# Mutations of a minibinder against Chryseobacterium 3-mercaptopyruvate sulfurtransferase

The site on 3-mercaptopyruvate sulfurtransferase from Chryseobacterium poses a problem of mixed chemistry. Helical tryptophans lie among basic and small polar residues, and the surrounding loops add prolines and aliphatic side chains. A binder has to cover nonpolar surface while leaving polar groups with a partner or with access to water.

Target sequence: MTPIISAFDLKNLTENLVILDARAGKDAYHNYLIKHIKEARFIDLDKDLAEIGEDAAFGGRHPLPNIKKFGETISLLGISENSHIVVYDDKNGSNAASRTWWMLKSFGLKNVQVLDGGIQIAEKEGLKFSSGEETFQKSELLKTKNWLLPISSL

Starting minibinder, 77 residues: MKLRPRYSGPATVAYEIDGEKFLVEVTTEEELERVVEEVEERVEENPDVEVTFNVFFADGSVQMQHRDGEEWELLID

Modelled complex:
């Protein structure tokens, strides 16, 4: 699966779709409540990392949070093994969306893409938008023993 | 196009090649270049392999390059 999906192709996805709004920063959740791609669910990696004490205690610079805590976040977002996940931000994927994408793949999720052009291109290309919180069902907790990392590094 | 990430400060390189994922901390341009050389050697040995190469900078910015067959493509910068 290619890492990038166009707004045109996203419009045509229906099966097992989960859209994640990964905008970051102090106003991110407020901006999500004002306007987000219809049915998109908010994920805040900075807050999730800051709430994971062990990784935060080591400086919070690791791209991977505590795996148990991340698994709980995935369940709360209603993501399952067969979900088709599309992540966007407001920096054309060059910020939190790509980090979210890599974390999800490293957790073991297979069908993950970043929205090309972010929220700005989605609006230009006529995707539907909503305000406020979205309602969705949580999923069962996925069992992951370890991040999918190499046996060795340099 | 070649695999040529820019270096703009301390970063984590996260790449996937042949279904395997790698995570390498880099703090100099020379360290980043060494990771690039390793990836290109793997590609020379198996030119059909799909590769995704990500540089996660400490300031939160990202570069993503992807190879699926013949050429590297800059997807995110």
């Amino acid at each position: 699966m290619t890492p990038i999906i166009s707004a045109f192709d996203l419009k045509n996805l229906t099966e097992n779709l989960v859209i994640l709004d990964a905008r970051a920063g102090k106003d991110a959740y407020h901006n999500y409540l004002i306007k987000h791609i219809k049915e998109a669910r908010f994920i805040d990696l900075d807050k999730d990392l800051a709430e994971i004490g062990e990784d935060a205690a080591f400086g919070g610079r690791h791209p991977l949070p505590n795996i148990k805590k991340f698994g709980e976040t995935i369940s709360l977002l209603g993501i399952s093994e067969n979900s088709h996940i599309v992540v966007y931000d407001d920096k054309n994927g060059s910020n939190a969306a790509s980090r979210t994408w890599w974390m999800l793949k490293s957790f073991g999720l297979k069908n993950v893409q970043v929205l090309d052009g972010g929220i700005q291109i989605a609006e230009k290309e006529g995707l539907k938008f909503s305000s406020g919180e979205e309602t969705f069902q949580k999923s069962e907790l996925l069992k992951t023993k370890n991040w999918l990392l190499p046996i060795s590094s340099l | 196009m070649k695999l040529r990430p820019r270096y703009s400060g301390p970063a984590t390189v996260a790449y996937e090649i042949d279904g395997e994922k790698f995570l390498v901390e880099v703090t100099t341009e020379e360290e980043l270049e060494r990771v690039v050389e390793e990836v290109e050697e793997r590609v020379e040995e198996n030119p059909d392999v799909e590769v995704t190469f990500n540089v996660f900078f400490a300031d939160g910015s990202v570069q993503m390059q992807h190879r699926d067959g013949e050429e590297w493509e800059l997807l995110i910068d």

All structures and outcomes here are a structural model's predictions, plausible but untested by experiment. Each variant is made from the running best and compared with it.

Variant 1. Ala14 to Leu, in the binder's first strand, is predicted to impair binding severely. The alanine methyl rests against target Trp102, whereas the leucine variant cannot be placed reliably on the target. The space beside the indole ring probably has no room for the larger side chain.

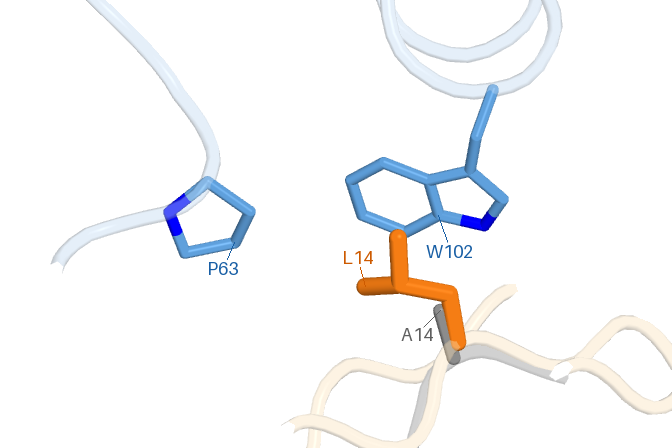
Ala14 to Leu is overlaid on the earlier pose, with the old side chain gray, the new one orange, and target Pro63 and Trp102 blue. In every panel, a dashed line is a polar contact in that particular model; the discussion ignores those that don't recur across predictions.

Variant 2. With Asp77 to Arg, at the binder's C terminus, computed binding goes down sharply. The aspartate only grazes target Ser94, yet arginine leaves the binding geometry uncertain. Reversing the charge may be responsible, but so slight a contact does not explain the result.

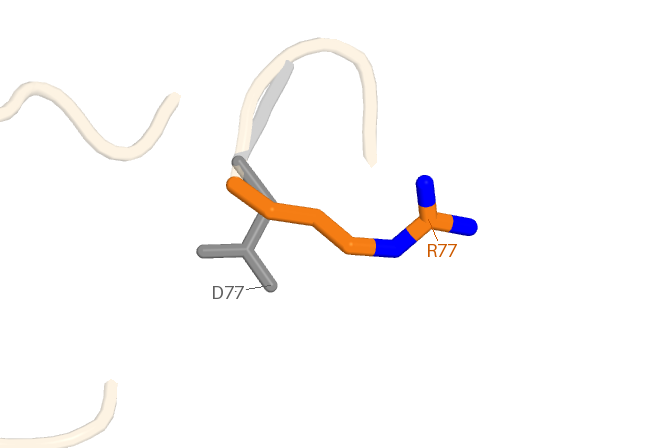
Asp77 to Arg is overlaid on the earlier pose, with no target residue near enough to draw.

Variant 3. Leu23 to Glu, in the second strand, is predicted to improve binding. Leucine lies against target Pro63, Leu64 and Leu149. Glutamate keeps only Leu149 of these, but meets target Trp102 and forms a hydrogen bond to it, plausibly at the indole NH. This appears to outweigh losses at target Ser94, which gives up its backbone hydrogen bond with binder Val62 and its contact with binder Ile76. Glu23 is carried forward.

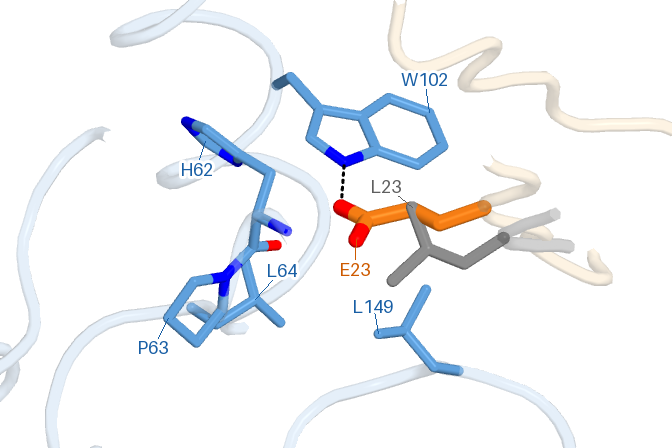
Leu23 to Glu is shown with target His62, Pro63, Leu64, Trp102 and Leu149.

Variant 4. Glu50 to Arg, in a binder loop, is expected to hurt greatly. Glutamate makes marginal contact with target Met1, and no dependable complex emerges with arginine. A positive charge may be unwelcome near the target's N terminus, although the contact offers little evidence.

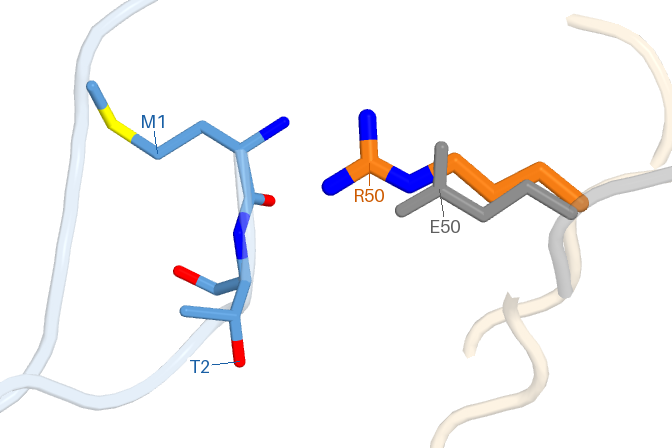
Glu50 to Arg is superimposed on the earlier pose beside target Met1 and Thr2.

Variant 5. The variant with Tyr15 to Lys, in the first strand, is predicted to bind far worse. Tyrosine scarcely reaches target Trp102, so lost contact does not account for the uncertain placement with lysine. The ring may instead support the binder's own fold.

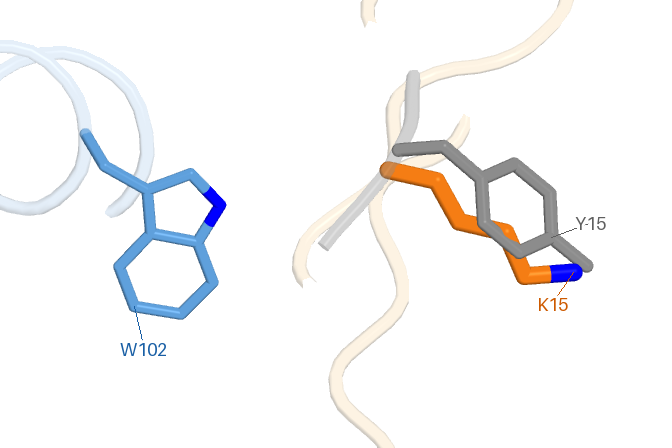
Tyr15 to Lys is shown near target Trp102.

Variant 6. Ser61 to Phe, in the fourth strand, is predicted to diminish binding greatly. Serine just brushes target Asn95, and with phenylalanine the model finds no convincing arrangement. A bulky ring may disturb the strand's approach to this polar stretch of the target.

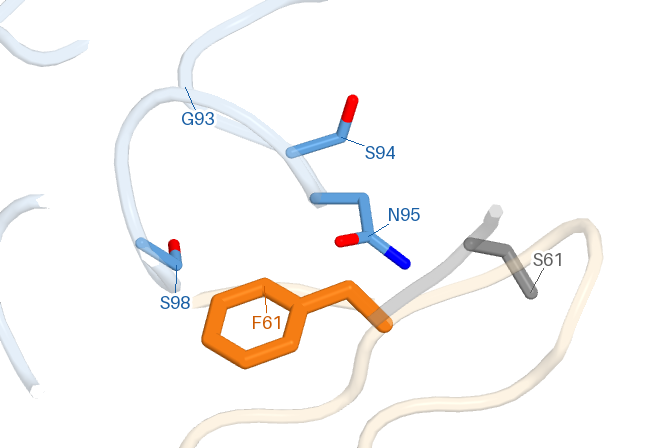
Ser61 to Phe is laid onto the earlier pose with target Gly93, Ser94, Asn95 and Ser98.

Variant 7. Gly60 to His, in the same strand, sends computed binding far down. The glycine backbone forms a hydrogen bond to target Asn95, while the histidine variant has no well-defined position. That bond may depend on a backbone shape or a close approach that glycine allows more easily.

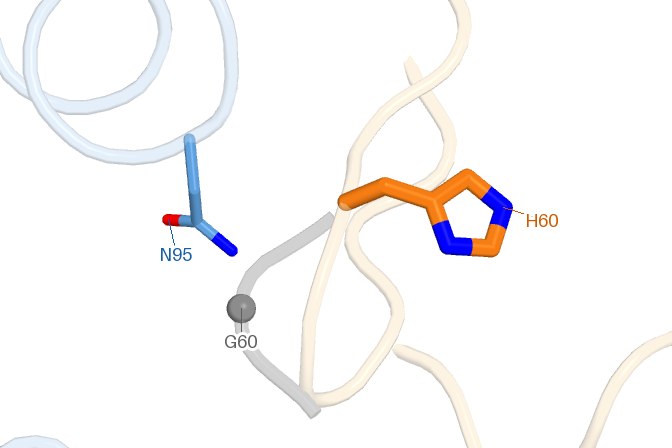
Gly60 to His is overlaid on the earlier pose next to target Asn95.

Variant 8. Val62 to Leu, also in the fourth strand, is expected to hurt badly. Valine fits against target Asn95 and Ser98, but leucine yields no trustworthy contacts. Both are hydrophobic, so the likely difference is shape: valine is shorter, and its beta branching suits a strand.

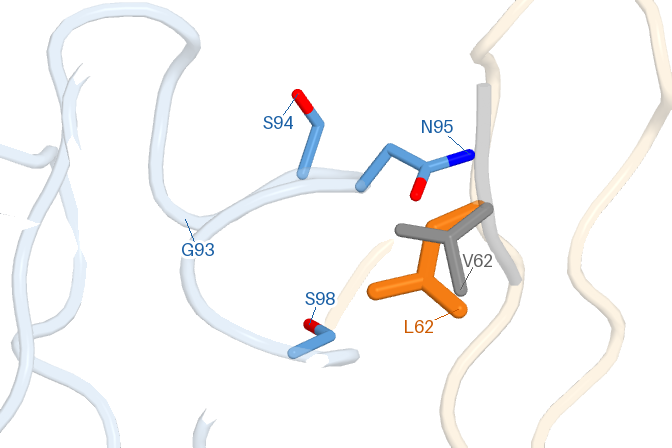
Val62 to Leu is superimposed on the earlier pose with target Gly93, Ser94, Asn95 and Ser98.

Variant 9. Met64 to Ile, further along that strand, is predicted to impair binding strongly. Methionine lies against target Pro3 and Trp101, whereas the isoleucine variant lacks a reliable docking position. A flexible, unbranched chain may fit this surface in a way that isoleucine cannot.

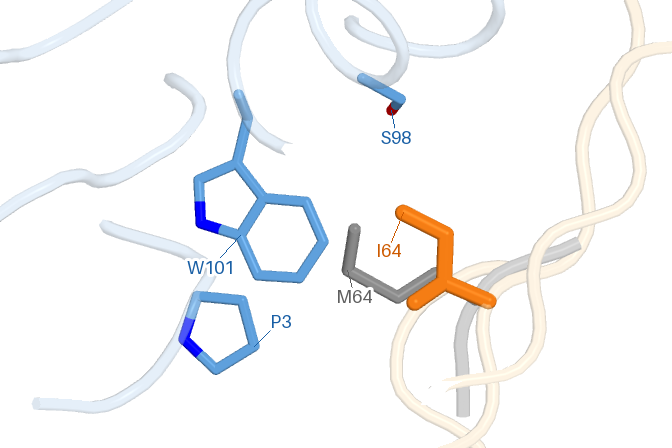
Met64 to Ile is shown with target Pro3, Ser98 and Trp101.

Variant 10. Lys21 to Leu, in the second strand, is predicted to boost binding. Lysine contacts target Trp102, Lys105 and Ser106, and leucine exchanges the Lys105 contact for one with target Leu149. The mutation probably adds nonpolar packing while removing a positive charge from beside another. Binder Val62 also recovers its backbone hydrogen bond with target Ser94, and binder Ile76 touches that serine again. Leu21 joins Glu23 in the running best.

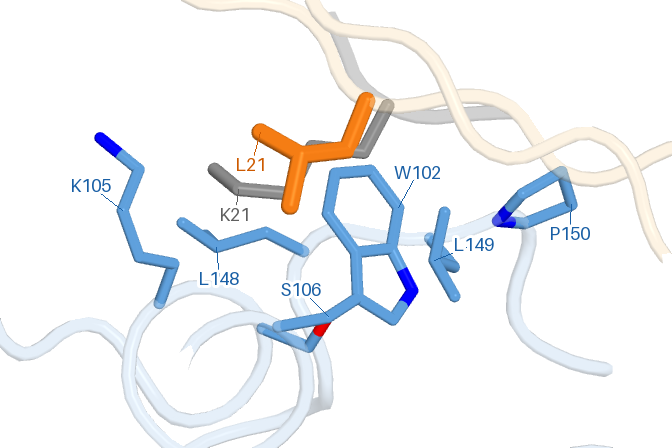
Lys21 to Leu is shown among target Trp102, Lys105, Ser106, Leu148, Leu149 and Pro150.

Variant 11. With His66 to Gln, in the fourth strand, the design is predicted to bind worse. Either side chain contacts target Pro3, though the flat imidazole may suit the proline ring better. Elsewhere, binder Glu31 gains contact with target Leu154 and binder Glu25 loses target Phe58, so the cause is not clearly local.

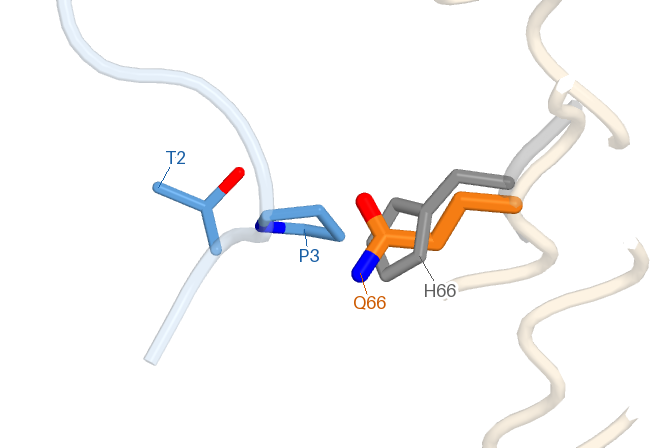
His66 to Gln is shown beside target Thr2 and Pro3.

Variant 12. Glu16 to Arg, in the first strand, is predicted to diminish binding drastically. Glutamate forms a salt bridge with target Lys105, and the arginine variant cannot be positioned with confidence. The charge reversal presumably turns attraction into repulsion.

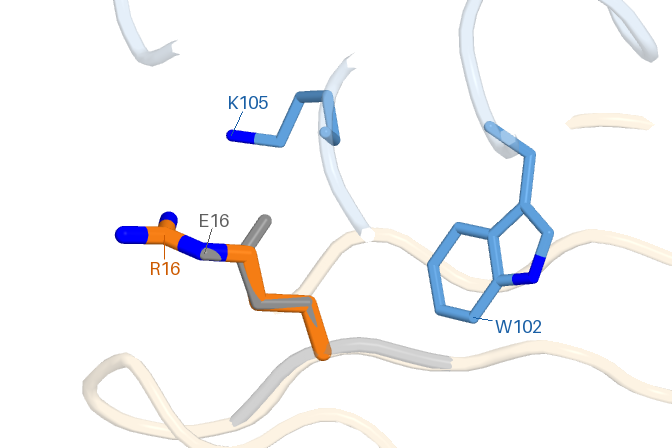
Glu16 to Arg is laid onto the earlier pose near target Trp102 and Lys105.

Variant 13. After Met64 to Trp, computed binding goes down steeply. Tryptophan keeps methionine's contacts with target Pro3 and Trp101 and also reaches Ile4, Ser98 and Val114. However, binder Val62 loses its backbone hydrogen bond with target Ser94, and binder Leu21 and Glu25 part from target Leu149 and Phe58, respectively. The large ring seems to gain local contact at the expense of the wider fit.

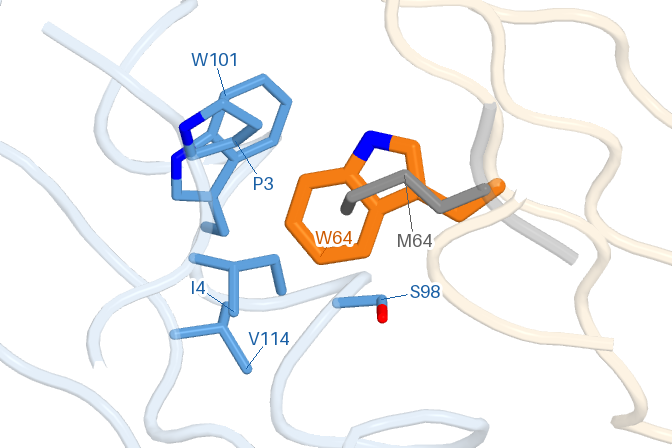
Met64 to Trp is shown with target Pro3, Ile4, Ser98, Trp101 and Val114.

Variant 14. Leu21 to Gly is expected to hurt. Leucine sits against target Trp102, Ser106 and Leu149, while glycine only skims Trp102, Leu149 and Pro150. Binder Glu25 also loses target Phe58. Since glycine is uncharged too, leucine apparently offers more than the absence of lysine's charge, probably packing and a steadier strand.

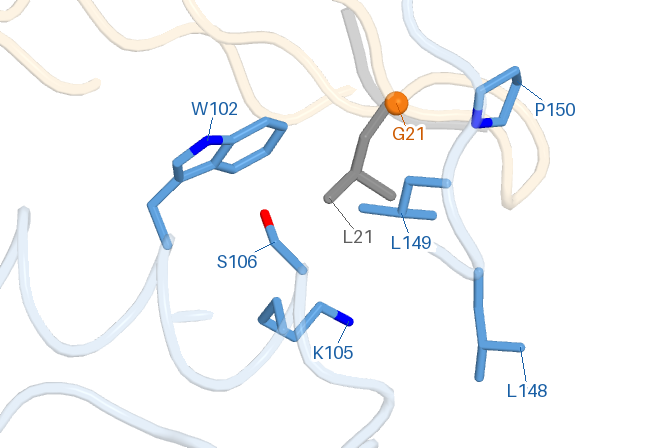
Leu21 to Gly is shown with target Trp102, Lys105, Ser106, Leu148, Leu149 and Pro150.

Variant 15. Phe56 to Glu, in the third strand, is predicted to impair binding. The phenyl ring covers target Ser98, Arg99 and Trp102. Glutamate makes only glancing contact with target His62 and Arg99, with no salt bridge, and binder Glu25 again loses target Phe58. Despite its arginine, this patch appears to prefer a broad nonpolar partner.

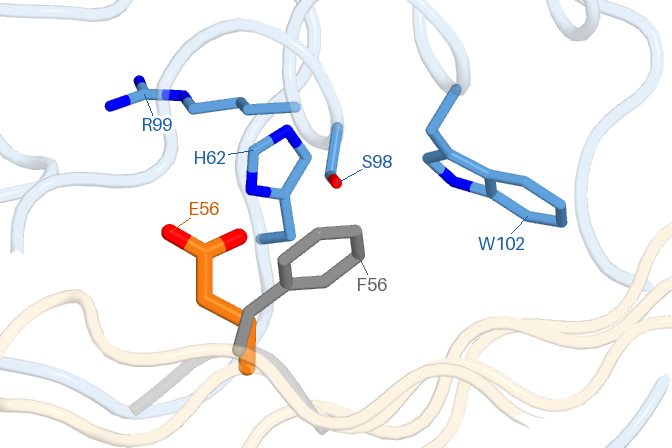
Phe56 to Glu is shown with target His62, Ser98, Arg99 and Trp102.

Variant 16. With Asn54 to Leu, in the third strand, computed binding goes up. Asparagine hardly meets target Trp101 and Trp102, whereas leucine settles against both, probably burying more of their rings. Binder Phe56 loses target Ser98, binder Met64 loses target Trp101, and binder Glu25 loses target Phe58. That last contact, also lost in several poorer variants, therefore seems dispensable. Leu54 is retained in the running best.

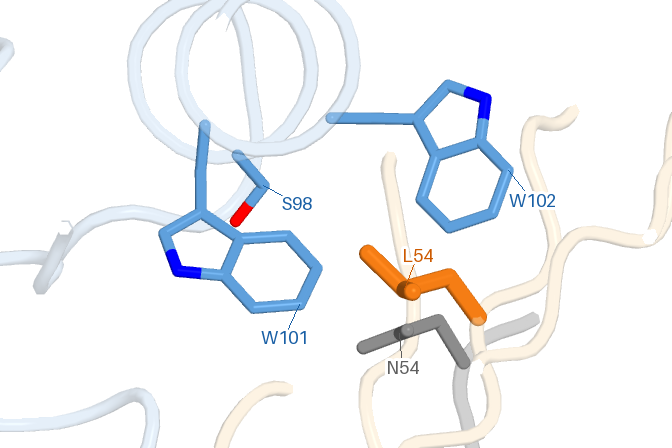
Asn54 to Leu is shown beside target Ser98, Trp101 and Trp102.

Variant 17. Glu23 to Leu, which restores the starting residue, is predicted to diminish binding. Leucine touches target Pro63 and Trp102, but the hydrogen bond to Trp102, the contact with Leu149 and a backbone hydrogen bond with target Ser152 disappear. Binder Val62 loses its bond to target Ser94, and binder His66 leaves target Thr2. Binder Leu21 gains target Leu148, and binder Phe56 trades target Trp102 for Ser98. Together with variant 3, this suggests that glutamate's hydrogen bonding is worth more here than leucine's packing.

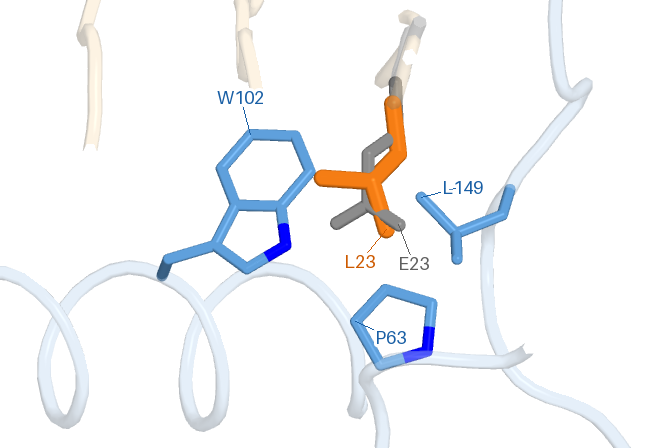
Glu23 to Leu is shown with target Pro63, Trp102 and Leu149.

Variant 18. The variant with Thr52 to Phe, in the third strand, is predicted to bind worse. Both residues contact target Pro3 and Trp101, so the ring finds no new partner. Binder Met64 regains target Trp101, while binder His66 loses target Thr2. Crowding is possible, but these changes give no clear explanation.

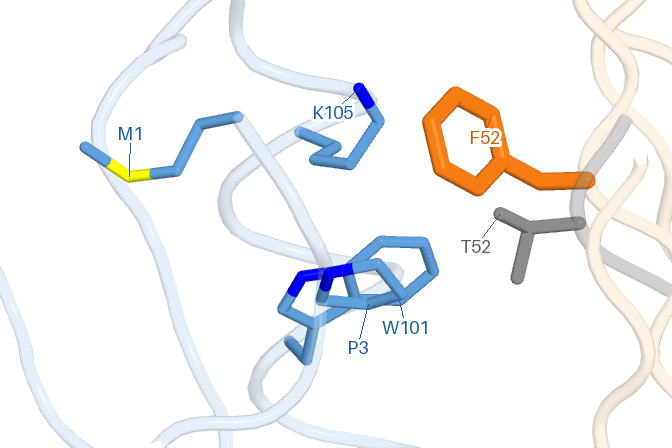
Thr52 to Phe is shown with target Met1, Pro3, Trp101 and Lys105.

The best design overall is variant 16, which combines Leu23 to Glu, Lys21 to Leu and Asn54 to Leu. It is predicted to bind far better than the starting design, and its interface is modelled with confidence.

Final sequence: MKLRPRYSGPATVAYEIDGELFEVEVTTEEELERVVEEVEERVEENPDVEVTFLVFFADGSVQMQHRDGEEWELLID

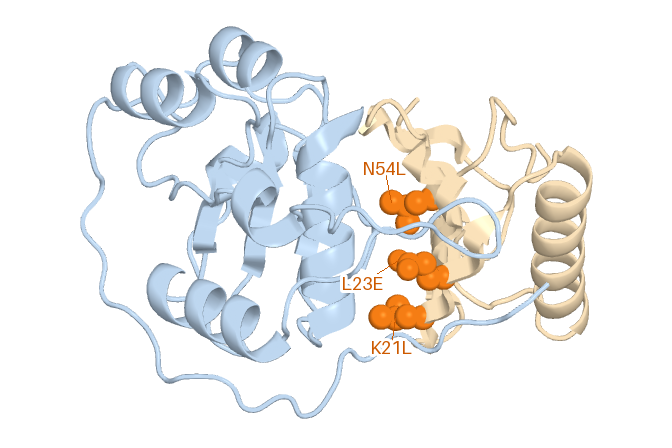
The final complex is shown with the target pale blue, the binder pale orange, and the side chains that differ from the start as orange spheres.

The predictions favor a binder whose strands cover target Trp101 and Trp102 with closely fitting side chains. On the binder, this means leucines at positions 21 and 54, an aromatic Phe56 and a small Ala14. Acidic residues are favored where they have a specific partner: Glu23 forms a hydrogen bond to target Trp102, Glu16 pairs with target Lys105, and in the final model Glu50 bonds to the backbone of target Met1.

Beside this center, the predictions favor compact binder residues at Gly60, Ser61 and Val62, where the backbone bonds to target Ser94 and Asn95. Binder Thr52, Met64 and His66 are preferred over the replacements tried against the target's N-terminal segment. Binder Leu75 and Ile76 also cover that segment, and Val24 and Val35 meet target Leu154, though these positions are untested. The changes to avoid are added bulk at positions 14, 52 and 60 to 62, branching or a large ring at 64, loss of nonpolar surface at 21 or 56, and positive charge at 15, 16, 21, 50 or 77.